# Fitting an antibody to a helical surface of a DinB family protein

A helix that displays alanine, valine, serine and threonine offers an antibody little to grip. These side chains are short, so a binder must come close to bury them while also accommodating the charged groups nearby. This is the problem posed by the site considered here, on a DinB family protein from Kickxellaceae. The sequence shown may be one domain of the protein.

Target: MDAKLHSLFDSTADQLTELSKTISTLTDVKYTSESHALPGSTIGKHVRHILDHFSLLFSALAVDPHPTVSYSRRERNSFAQDSVAGGVASIEAMAQTARDLRDQPNAHSTDPITISDTMPGGNDEQFMSTLGRELWFCTHHMIHHNAIIASLMHEFGLHPPTQFAYAPSTIKHKPQ

Starting antibody Fv: VH: EVTLKESGPALVKPTQTLTLTCTFSGFSLNEFGVGVGWIRQPPGKALEWLANIYYDDEKHYNPSLKNRLTISKDTSKNQVVLTMTNMDPVDTATYYCARLQVGLFDVWGQGTMVTVSS VL: DIQMTQSPSSLSASVGDRVTITCLASEDIDYGLAWYQQKPGKAPKLLIYAVRVLQSGVPSRFSGSGSGTDYTLTISSLQPEDFATYYCQQFKSTPLTFGGGTKVEIK

A model of the two together, with the target as the first chain:
């Protein structure tokens, strides 16, 4: 495995672990409470959305070395969405999957992946991508949802860790 | 270091009420998401969950033992108390308290044996 | 209530053997499964949570697998200190329930 891909899997597992620790302090009531500002939005829904992306990528890699992945069309079980226990368990299992994939000897960041996405208007289009690019994409997608989770935590009177939801580049350049 | 220790009577007569105290250190029930649970194990038999209490005073009871169990906490003393009414010889078991996080018992006390006998 | 059925109830094996313990849930529990080890006269110890995530300090010869209703604990090379009873537990819903236990005896 090349050093870039190894670092991406490490970052993925670390960020998933940080998300798990952050949500583990919540009650189920807060985890499932709707935002006043964004009706229908809950911390649990954002956690499930994060997990769906990683699950779609990782499960596709398990059956095809050059998979087609669609992030837009998967149904998900509700355990991770509806309870803190479900969220923590699912995130921790996903972090372990990332570590297992990191430890595989044969993957390369440039390995081809085809992305099938539903465009506005409902038509599917295909895009060429790579394993490294898609893993990077899923971690940035997670950072986006973590920012929303942090906002919801503040709405509910909680305080997430200071650097929760920061991109690695933001942390690197943040002044003291 | 997280530790928990159970205390209470080793012998209880049938129909009496059992009161067990869990005293713990290395964590507090002021910490968000943290709880304490009680689990029992009859001699040579499997583990059976009894009750949980969380930092926000939310409580869960095994429905097969409902109306017999009461769980409470004293956060300032780092204590959780379990009360079980109308004891019977079938309730003879080792009783454990354990730290609870997200439905998992990650640190256990050493247990206390309670015998219910005439 | 979610029932957990463990098998076998006991087994004997030699040091170095691969040991497999099975836990069957009465309904889907997704990632809501843990494994505990209990040595004679001692409290249980959490080994594995979320099906396959090793608790800190647990040797890598322990592994978990499974999905849906069918779950497995594996010890890849049995050691003398692994003589114990192993319990699965579901934590998807209350009441929290344990399997009946599997006693592992060293030949």
């Amino acid at each position: 495995m090349d050093a870039k891909l190894h670092s991406l899997f490490d970052s993925t597992a670390d960020q998933l672990t940080e998300l798990s620790k952050t949500i583990s302090t919540l009650t189920d009531v807060k985890y499932t409470s709707e935002s006043h500002a964004l009706p229908g939005s809950t911390i649990g829904k954002h956690v499930r959305h994060i997990l769906d992306h990683f699950s779609l990528l990782f499960s596709a890699l398990a059956v095809d070395p050059h998979p087609t992945v669609s992030y837009s069309r998967r149904e998900r079980n509700s355990f991770a969405q509806d309870s803190v226990a479900g969220g923590v368990a699912s995130i921790e299992a996903m972090a372990q999957t990332a570590r297992d994939l990191r430890d595989q000897p044969n993957a390369h960041s440039t390995d081809p992946i085809t992305i099938s996405d539903t465009m506005p208007g409902g038509n599917d289009e295909q895009f060429m991508s790579t394993l490294g690019r898609e893993l990077w994409f899923c971690t940035h997608h997670m950072i986006h949802h973590n920012a929303i989770i942090a906002s919801l935590m503040h709405e509910f009177g909680l305080h997430p860790p200071t650097q929760f939801a920061y991109a690695p580049s933001t942390i690197k350049h943040k002044p003291q | 270091e997280v530790t928990l220790k159970e205390s209470g009577p080793a012998l209880v007569k049938p129909t009496q009420t059992l009161t067990l105290t869990c005293t713990f250190s290395g964590f507090s029930l002021n910490e968000f998401g943290v709880g304490v649970g009680w689990i029992r194990q009859p001699p040579g038999k499997a583990l059976e969950w009894l009750a949980n209490i969380y930092y926000d005073d939310e409580k869960h009871y095994n429905p097969s033992l409902k109306n017999r169990l009461t769980i409470s906490k004293d956060t300032s003393k780092n204590q959780v108390v379990l009360t079980m009414t109308n004891m019977d010889p079938v309730d003879t078991a080792t009783y454990y308290c354990a730290r609870l996080q997200v439905g998992l018992f990650d640190v256990w006390g050493q247990g206390t044996m309670v015998t219910v006998s005439s | 209530d979610i029932q957990m059925t463990q098998s076998p109830s006991s087994l004997s094996a030699s040091v170095g053997d691969r040991v497999t313990i099975t836990c069957l849930a009465s309904e889907d529990i997704d990632y809501g499964l843990a494994w505990y080890q209990q040595k004679p006269g001692k409290a249980p110890k959490l080994l594995i949570y979320a099906v396959r995530v090793l608790q800190s300090g647990v040797p890598s010869r322990f592994s978990g697998s499974g999905s849906g209703t069918d779950y497995t604990l594996t010890i890849s090379s049995l050691q003398p200190e692994d003589f114990a009873t192993y319990y699965c537990q579901q934590f998807k819903s209350t009441p929290l329930t344990f399997g009946g236990g599997t006693k592992v005896e060293i030949k």

All structures and effects described here are predictions, and none rests on a binding measurement. Residues are numbered sequentially along each chain, rather than by an antibody convention, and antibody residues are labelled heavy or light.

In the starting model, the light chain lies along the target helix that runs through A85, A89, E92 and D100, and also meets target F79. The heavy chain covers the near end of that helix and the neighbouring target segment from S24 to T27. Each step below makes one or two replacements in the parent, the best design up to that point, and is compared with it.

## The helix face and its flanks

Step 1 combines light D30→S + light F91→L. In the parent, light D30 in CDR-L1 rests against target F79, while light F91 in CDR-L3 covers target A85 and A89. The pair is predicted to destabilize the complex greatly, and the antibody has no reliable placement on the target. Leucine may cover the two alanines less well than a flat ring, but this step cannot apportion the loss.

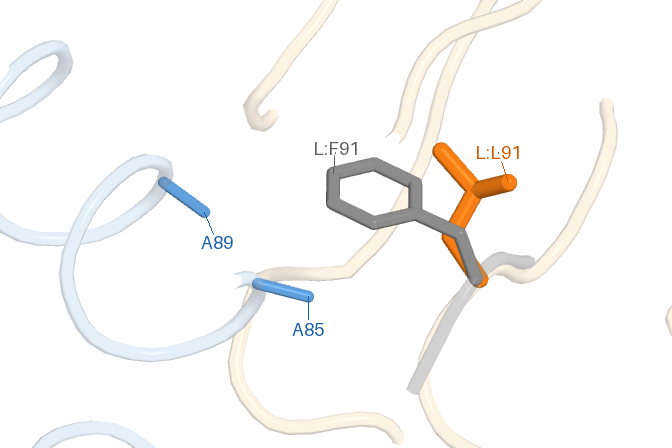
Light F91→L is overlaid on the parent's pose near target A85 and A89, with the old side chain gray, the new one orange and the target residues blue. Each close-up shows one of several predicted models, with close polar atoms joined by dashes; only those that persist from model to model count as bonds in the text.

Step 2 makes heavy V102→Y + light A50→M. Heavy V102 in CDR-H3 sits among target S24, A85 and V88, and light A50 in CDR-L2 faces target A89. Predicted binding is sharply reduced, with no well-defined arrangement of the partners. Both replacements add bulk where the antibody approaches the helix closely, so crowding at either position is plausible.

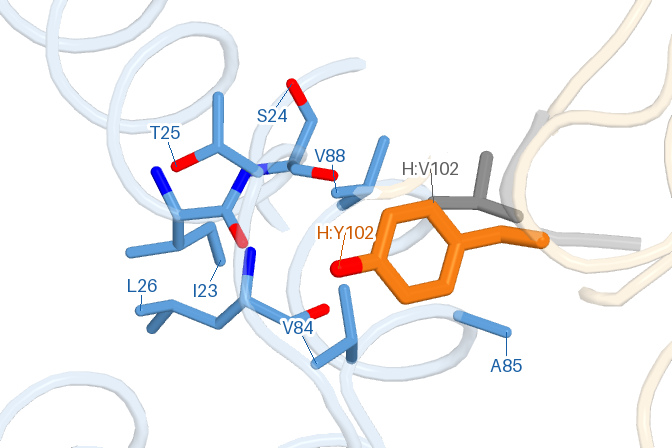
Heavy V102→Y is overlaid on the parent's pose among target residues including S24, V84, A85 and V88.

Step 3 is light V53→A, at a CDR-L2 position that leans on target E92. The replacement is predicted to be strongly deleterious, and the modelled complex is too uncertain to assign contacts. Glutamate has a nonpolar stem beneath its charge, and alanine is probably too short to cover it as valine does.

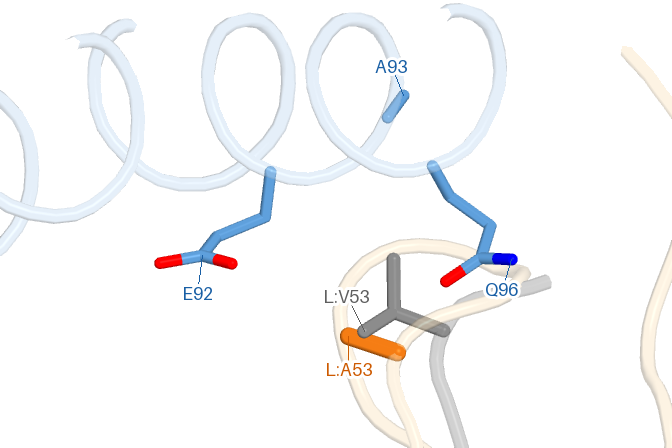
Light V53→A is shown with target E92, A93 and Q96.

## The threonine loop and the helix glutamate

Step 4 introduces heavy Y55→W in CDR-H2, where tyrosine lies against T27 in a target loop. This is predicted to stabilize the complex. Tryptophan meets the same threonine, and its broader ring may bury that residue more fully. The variant becomes the parent.

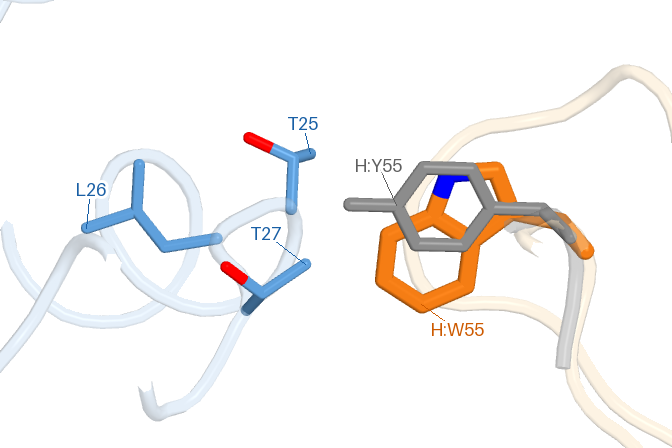
Heavy Y55→W is shown beside target T25, L26 and T27.

Step 5, light Y49→F, removes the hydroxyl from a framework residue that contacts target E92. Predicted binding is greatly reduced, and no dependable binding geometry emerges. Since the ring is retained, the result suggests that a polar tip matters beside the glutamate, although the parent shows only a packing contact there.

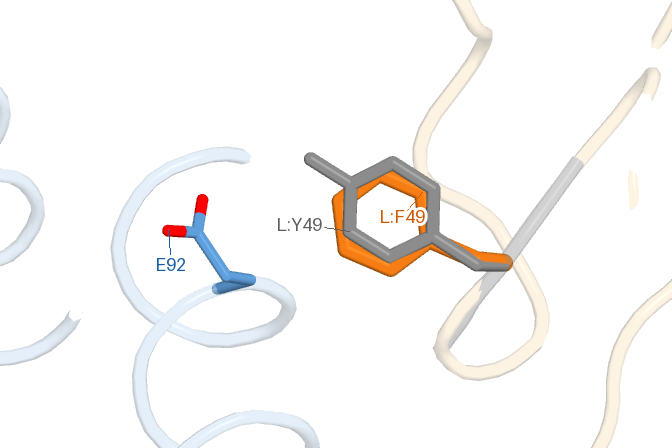
Light Y49→F is shown next to target E92.

## The light chain around target F79 and A89

Step 6 makes light D30→S alone, changing the aspartate that rests on target F79. In this parent, the replacement is predicted to be strongly deleterious. The serine's contacts cannot be assigned with confidence, and the aspartate's contact with a phenyl ring does not explain so large an effect.

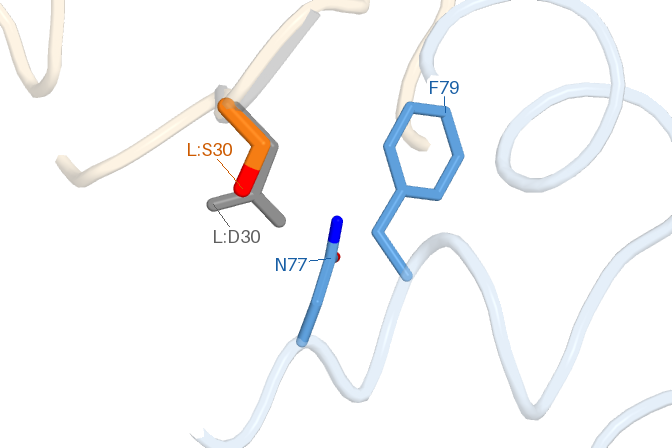
Light D30→S is shown with target N77 and F79.

Step 7 combines heavy W55→Y + light Y31→F. Heavy W55 covers target T27, and light Y31 in CDR-L1 spans target A89, S90 and A93. Together they are predicted to destabilize the complex severely, leaving its geometry unresolved. The first replacement undoes step 4, and the second removes a hydroxyl that may suit the polar surroundings of target S90. Both could contribute.

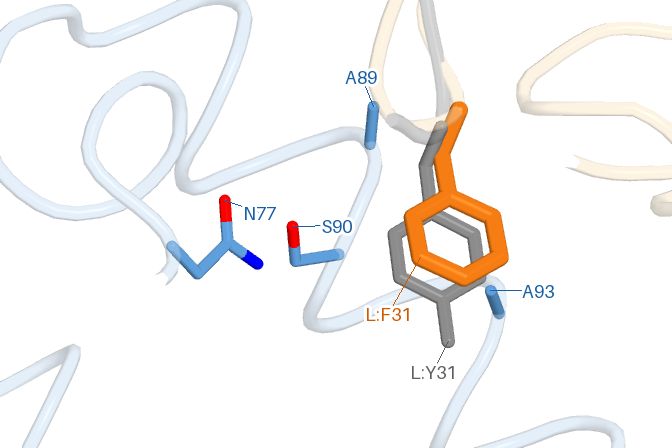
Light Y31→F is shown with target N77, A89, S90 and A93.

Step 8 takes light F91→L by itself. In the current parent, the phenylalanine touches target F79 as well as A85 and A89. Predicted binding is much reduced. Leucine only grazes target F79 and loses both alanines, which suggests that the reach and flat face of the ring are needed to bridge these residues.

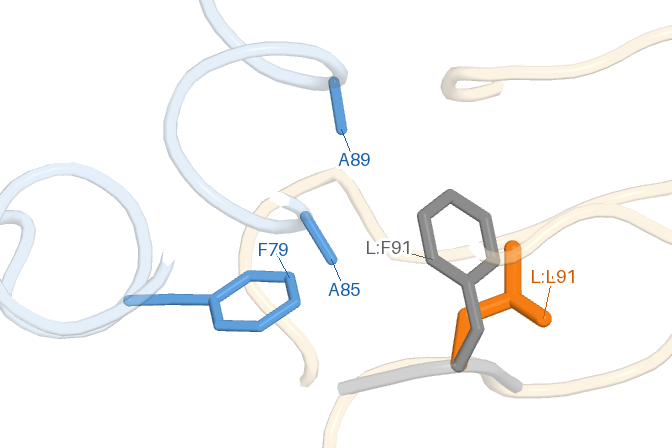
Light F91→L is shown with target F79, A85 and A89.

## Polar and nonpolar stretches of the helix

Step 9 reverses a charge in CDR-L2 with light R52→D. The arginine lies along target Q96, hydrogen bonds to T97 and forms a salt bridge with D100. The change is predicted to be highly deleterious, and the antibody finds no settled position. Aspartate is probably too short to reach the same partners, and its charge may be repelled by target D100.

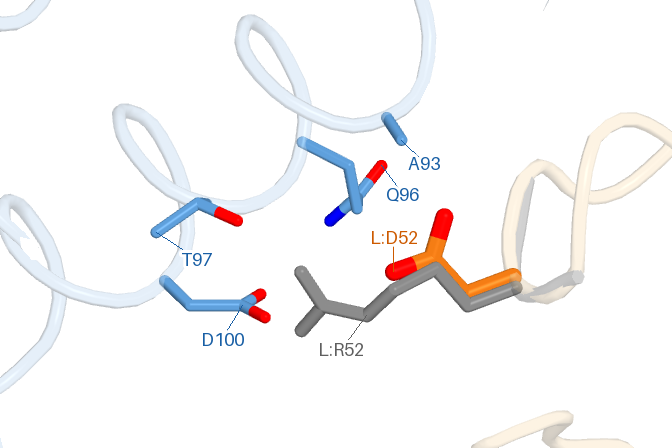
Light R52→D is overlaid on the parent's pose near target A93, Q96, T97 and D100.

Step 10 pairs heavy V102→F + light G32→R. The valine contacts target A85 and V88, while the CDR-L1 glycine just brushes target F79. The combination is predicted to destabilize the complex greatly, and no trustworthy contacts can be read from it. As in step 2, an aromatic ring may not fit at heavy position 102, but in both cases a second enlargement could be responsible.

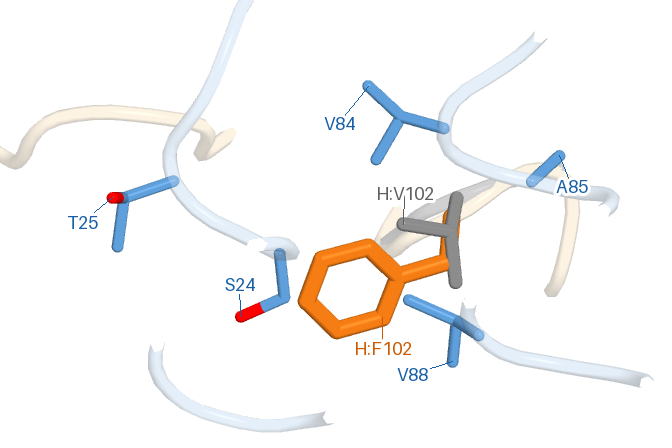
Heavy V102→F is overlaid on the parent's pose among target S24, T25, V84, A85 and V88.

Step 11 makes heavy G33→S + light Y31→T. The CDR-H1 glycine has marginal contact with target S24 and T25, and the tyrosine lies across target A89, S90 and A93. Predicted binding is steeply reduced, and the docking becomes uncertain. Threonine is unlikely to span a helical turn as tyrosine does, though adding a side chain at the glycine could also disturb the heavy chain loop.

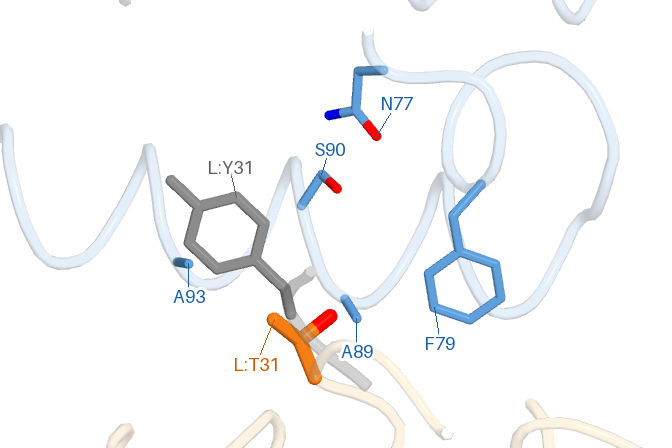
Light Y31→T is shown with target N77, F79, A89, S90 and A93.

Step 12, light V53→I, adds one carbon to the valine that leans on target E92. The replacement is predicted to be neutral, so the parent keeps valine. Isoleucine makes the same contact. Taken with step 3, this suggests that a branched aliphatic side chain suits the position and that valine is already large enough.

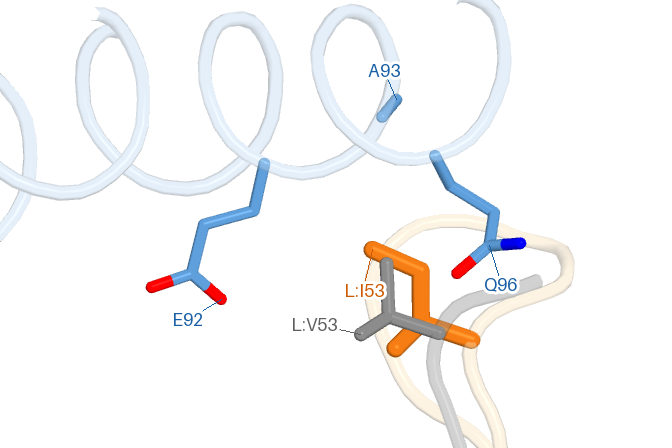
Light V53→I is shown with target E92, A93 and Q96.

## The rim of the interface

Step 13 is heavy F32→A in CDR-H1, where the phenylalanine rests on target T25. Predicted binding is improved, and the variant becomes the parent. Alanine still contacts target T25, and elsewhere light Y49 gains a hydrogen bond to target E92. Removing the ring may let the whole antibody settle a little differently. The new bond also fits the importance of the hydroxyl inferred in step 5.

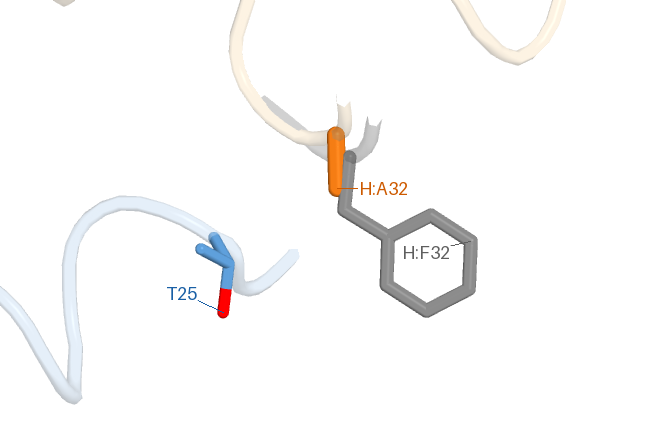
Heavy F32→A is shown beside target T25.

Step 14 combines heavy H60→K + light D30→S. The CDR-H2 histidine has no consistent contact with the target, and the aspartate lies against target F79. The pair is predicted to be beneficial, and both replacements pass into the new parent. Serine keeps the contact with target F79, lysine comes just within reach of target D28, and heavy W55 now also meets target L26.

Attraction between the lysine and target D28 may help, but the contact is slight and the lysine is not tested alone. Light D30→S is predicted to be strongly deleterious in step 6, so its effect appears to depend on the rest of the antibody, which here includes heavy A32 and K60.

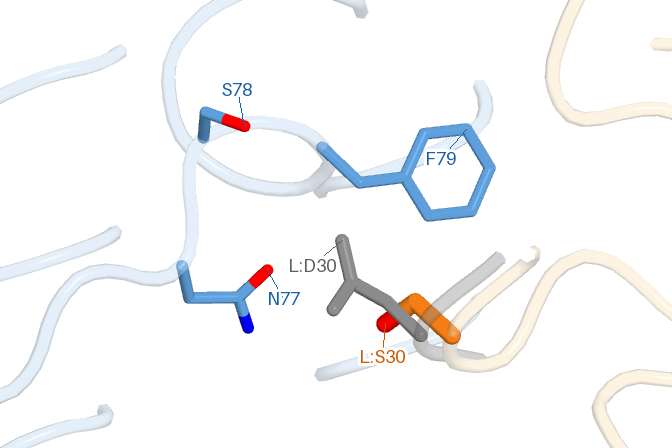
Light D30→S is shown with target N77, S78 and F79.

Step 15 makes light R52→Y. In this parent, the arginine hydrogen bonds to target T97 and the backbone of A93, lies along Q96 and pairs with D100. Predicted binding is essentially unchanged, and the parent retains arginine. Tyrosine loses the salt bridge but keeps both hydrogen bonds and the contact with target Q96, and it adds packing against A93. Alongside step 9, this suggests that reach and hydrogen bonding can serve here without a positive charge.

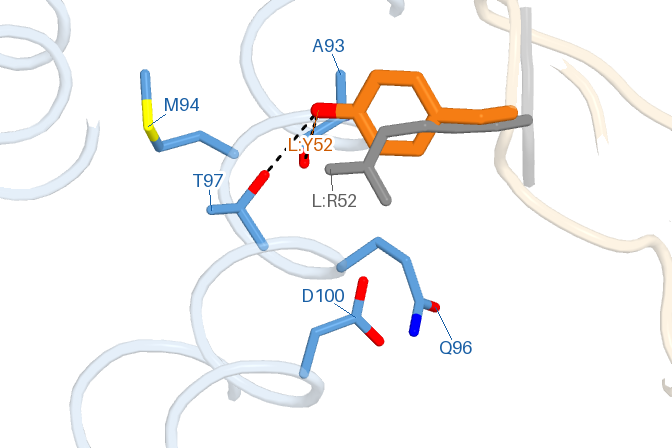
Light R52→Y is shown with target A93, M94, Q96, T97 and D100.

## The interface as a whole

The best design of the series comes from step 14. It carries heavy F32→A + heavy Y55→W + heavy H60→K + light D30→S. Its predicted binding is greatly improved over the start, and its interface is modelled with confidence.

Final antibody Fv: VH: EVTLKESGPALVKPTQTLTLTCTFSGFSLNEAGVGVGWIRQPPGKALEWLANIYWDDEKKYNPSLKNRLTISKDTSKNQVVLTMTNMDPVDTATYYCARLQVGLFDVWGQGTMVTVSS VL: DIQMTQSPSSLSASVGDRVTITCLASEDISYGLAWYQQKPGKAPKLLIYAVRVLQSGVPSRFSGSGSGTDYTLTISSLQPEDFATYYCQQFKSTPLTFGGGTKVEIK

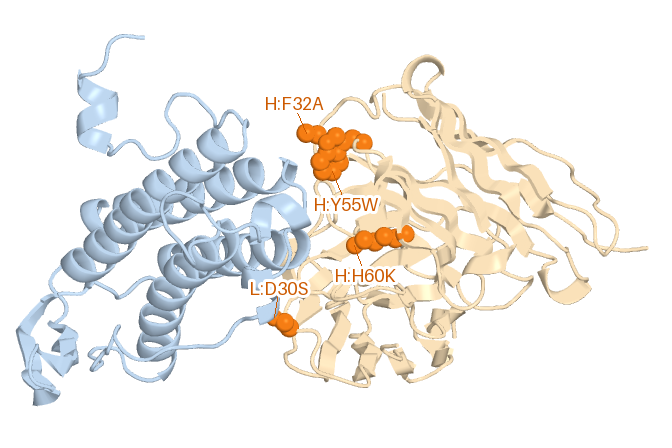
The whole final complex is shown with the target pale blue, the antibody pale orange and the side chains that differ from the start as orange spheres.

The predictions favor a binder that lays aromatic rings over the small side chains of the target helix. Light F91 bridges target F79, A85 and A89, while light Y31 covers target A89, S90 and A93. Target E92 is best served by tyrosine at light 49 together with valine or isoleucine at light 53. Light 52 calls for a long side chain, arginine or tyrosine, that can hydrogen bond to target T97 and the A93 backbone.

At the rim, the predictions favor tryptophan at heavy 55 against target L26 and T27, and alanine over phenylalanine at heavy 32 against target T25. Serine at light 30 is supported only in the company of heavy A32 and K60.

The changes to avoid are shortening light F91 or V53, removing the hydroxyl of light Y49, and placing aspartate at light 52 near target D100. It is also prudent to keep light Y31 and to avoid enlarging heavy V102, heavy G33, light A50 or light G32, although the predictions for these positions come only from paired replacements.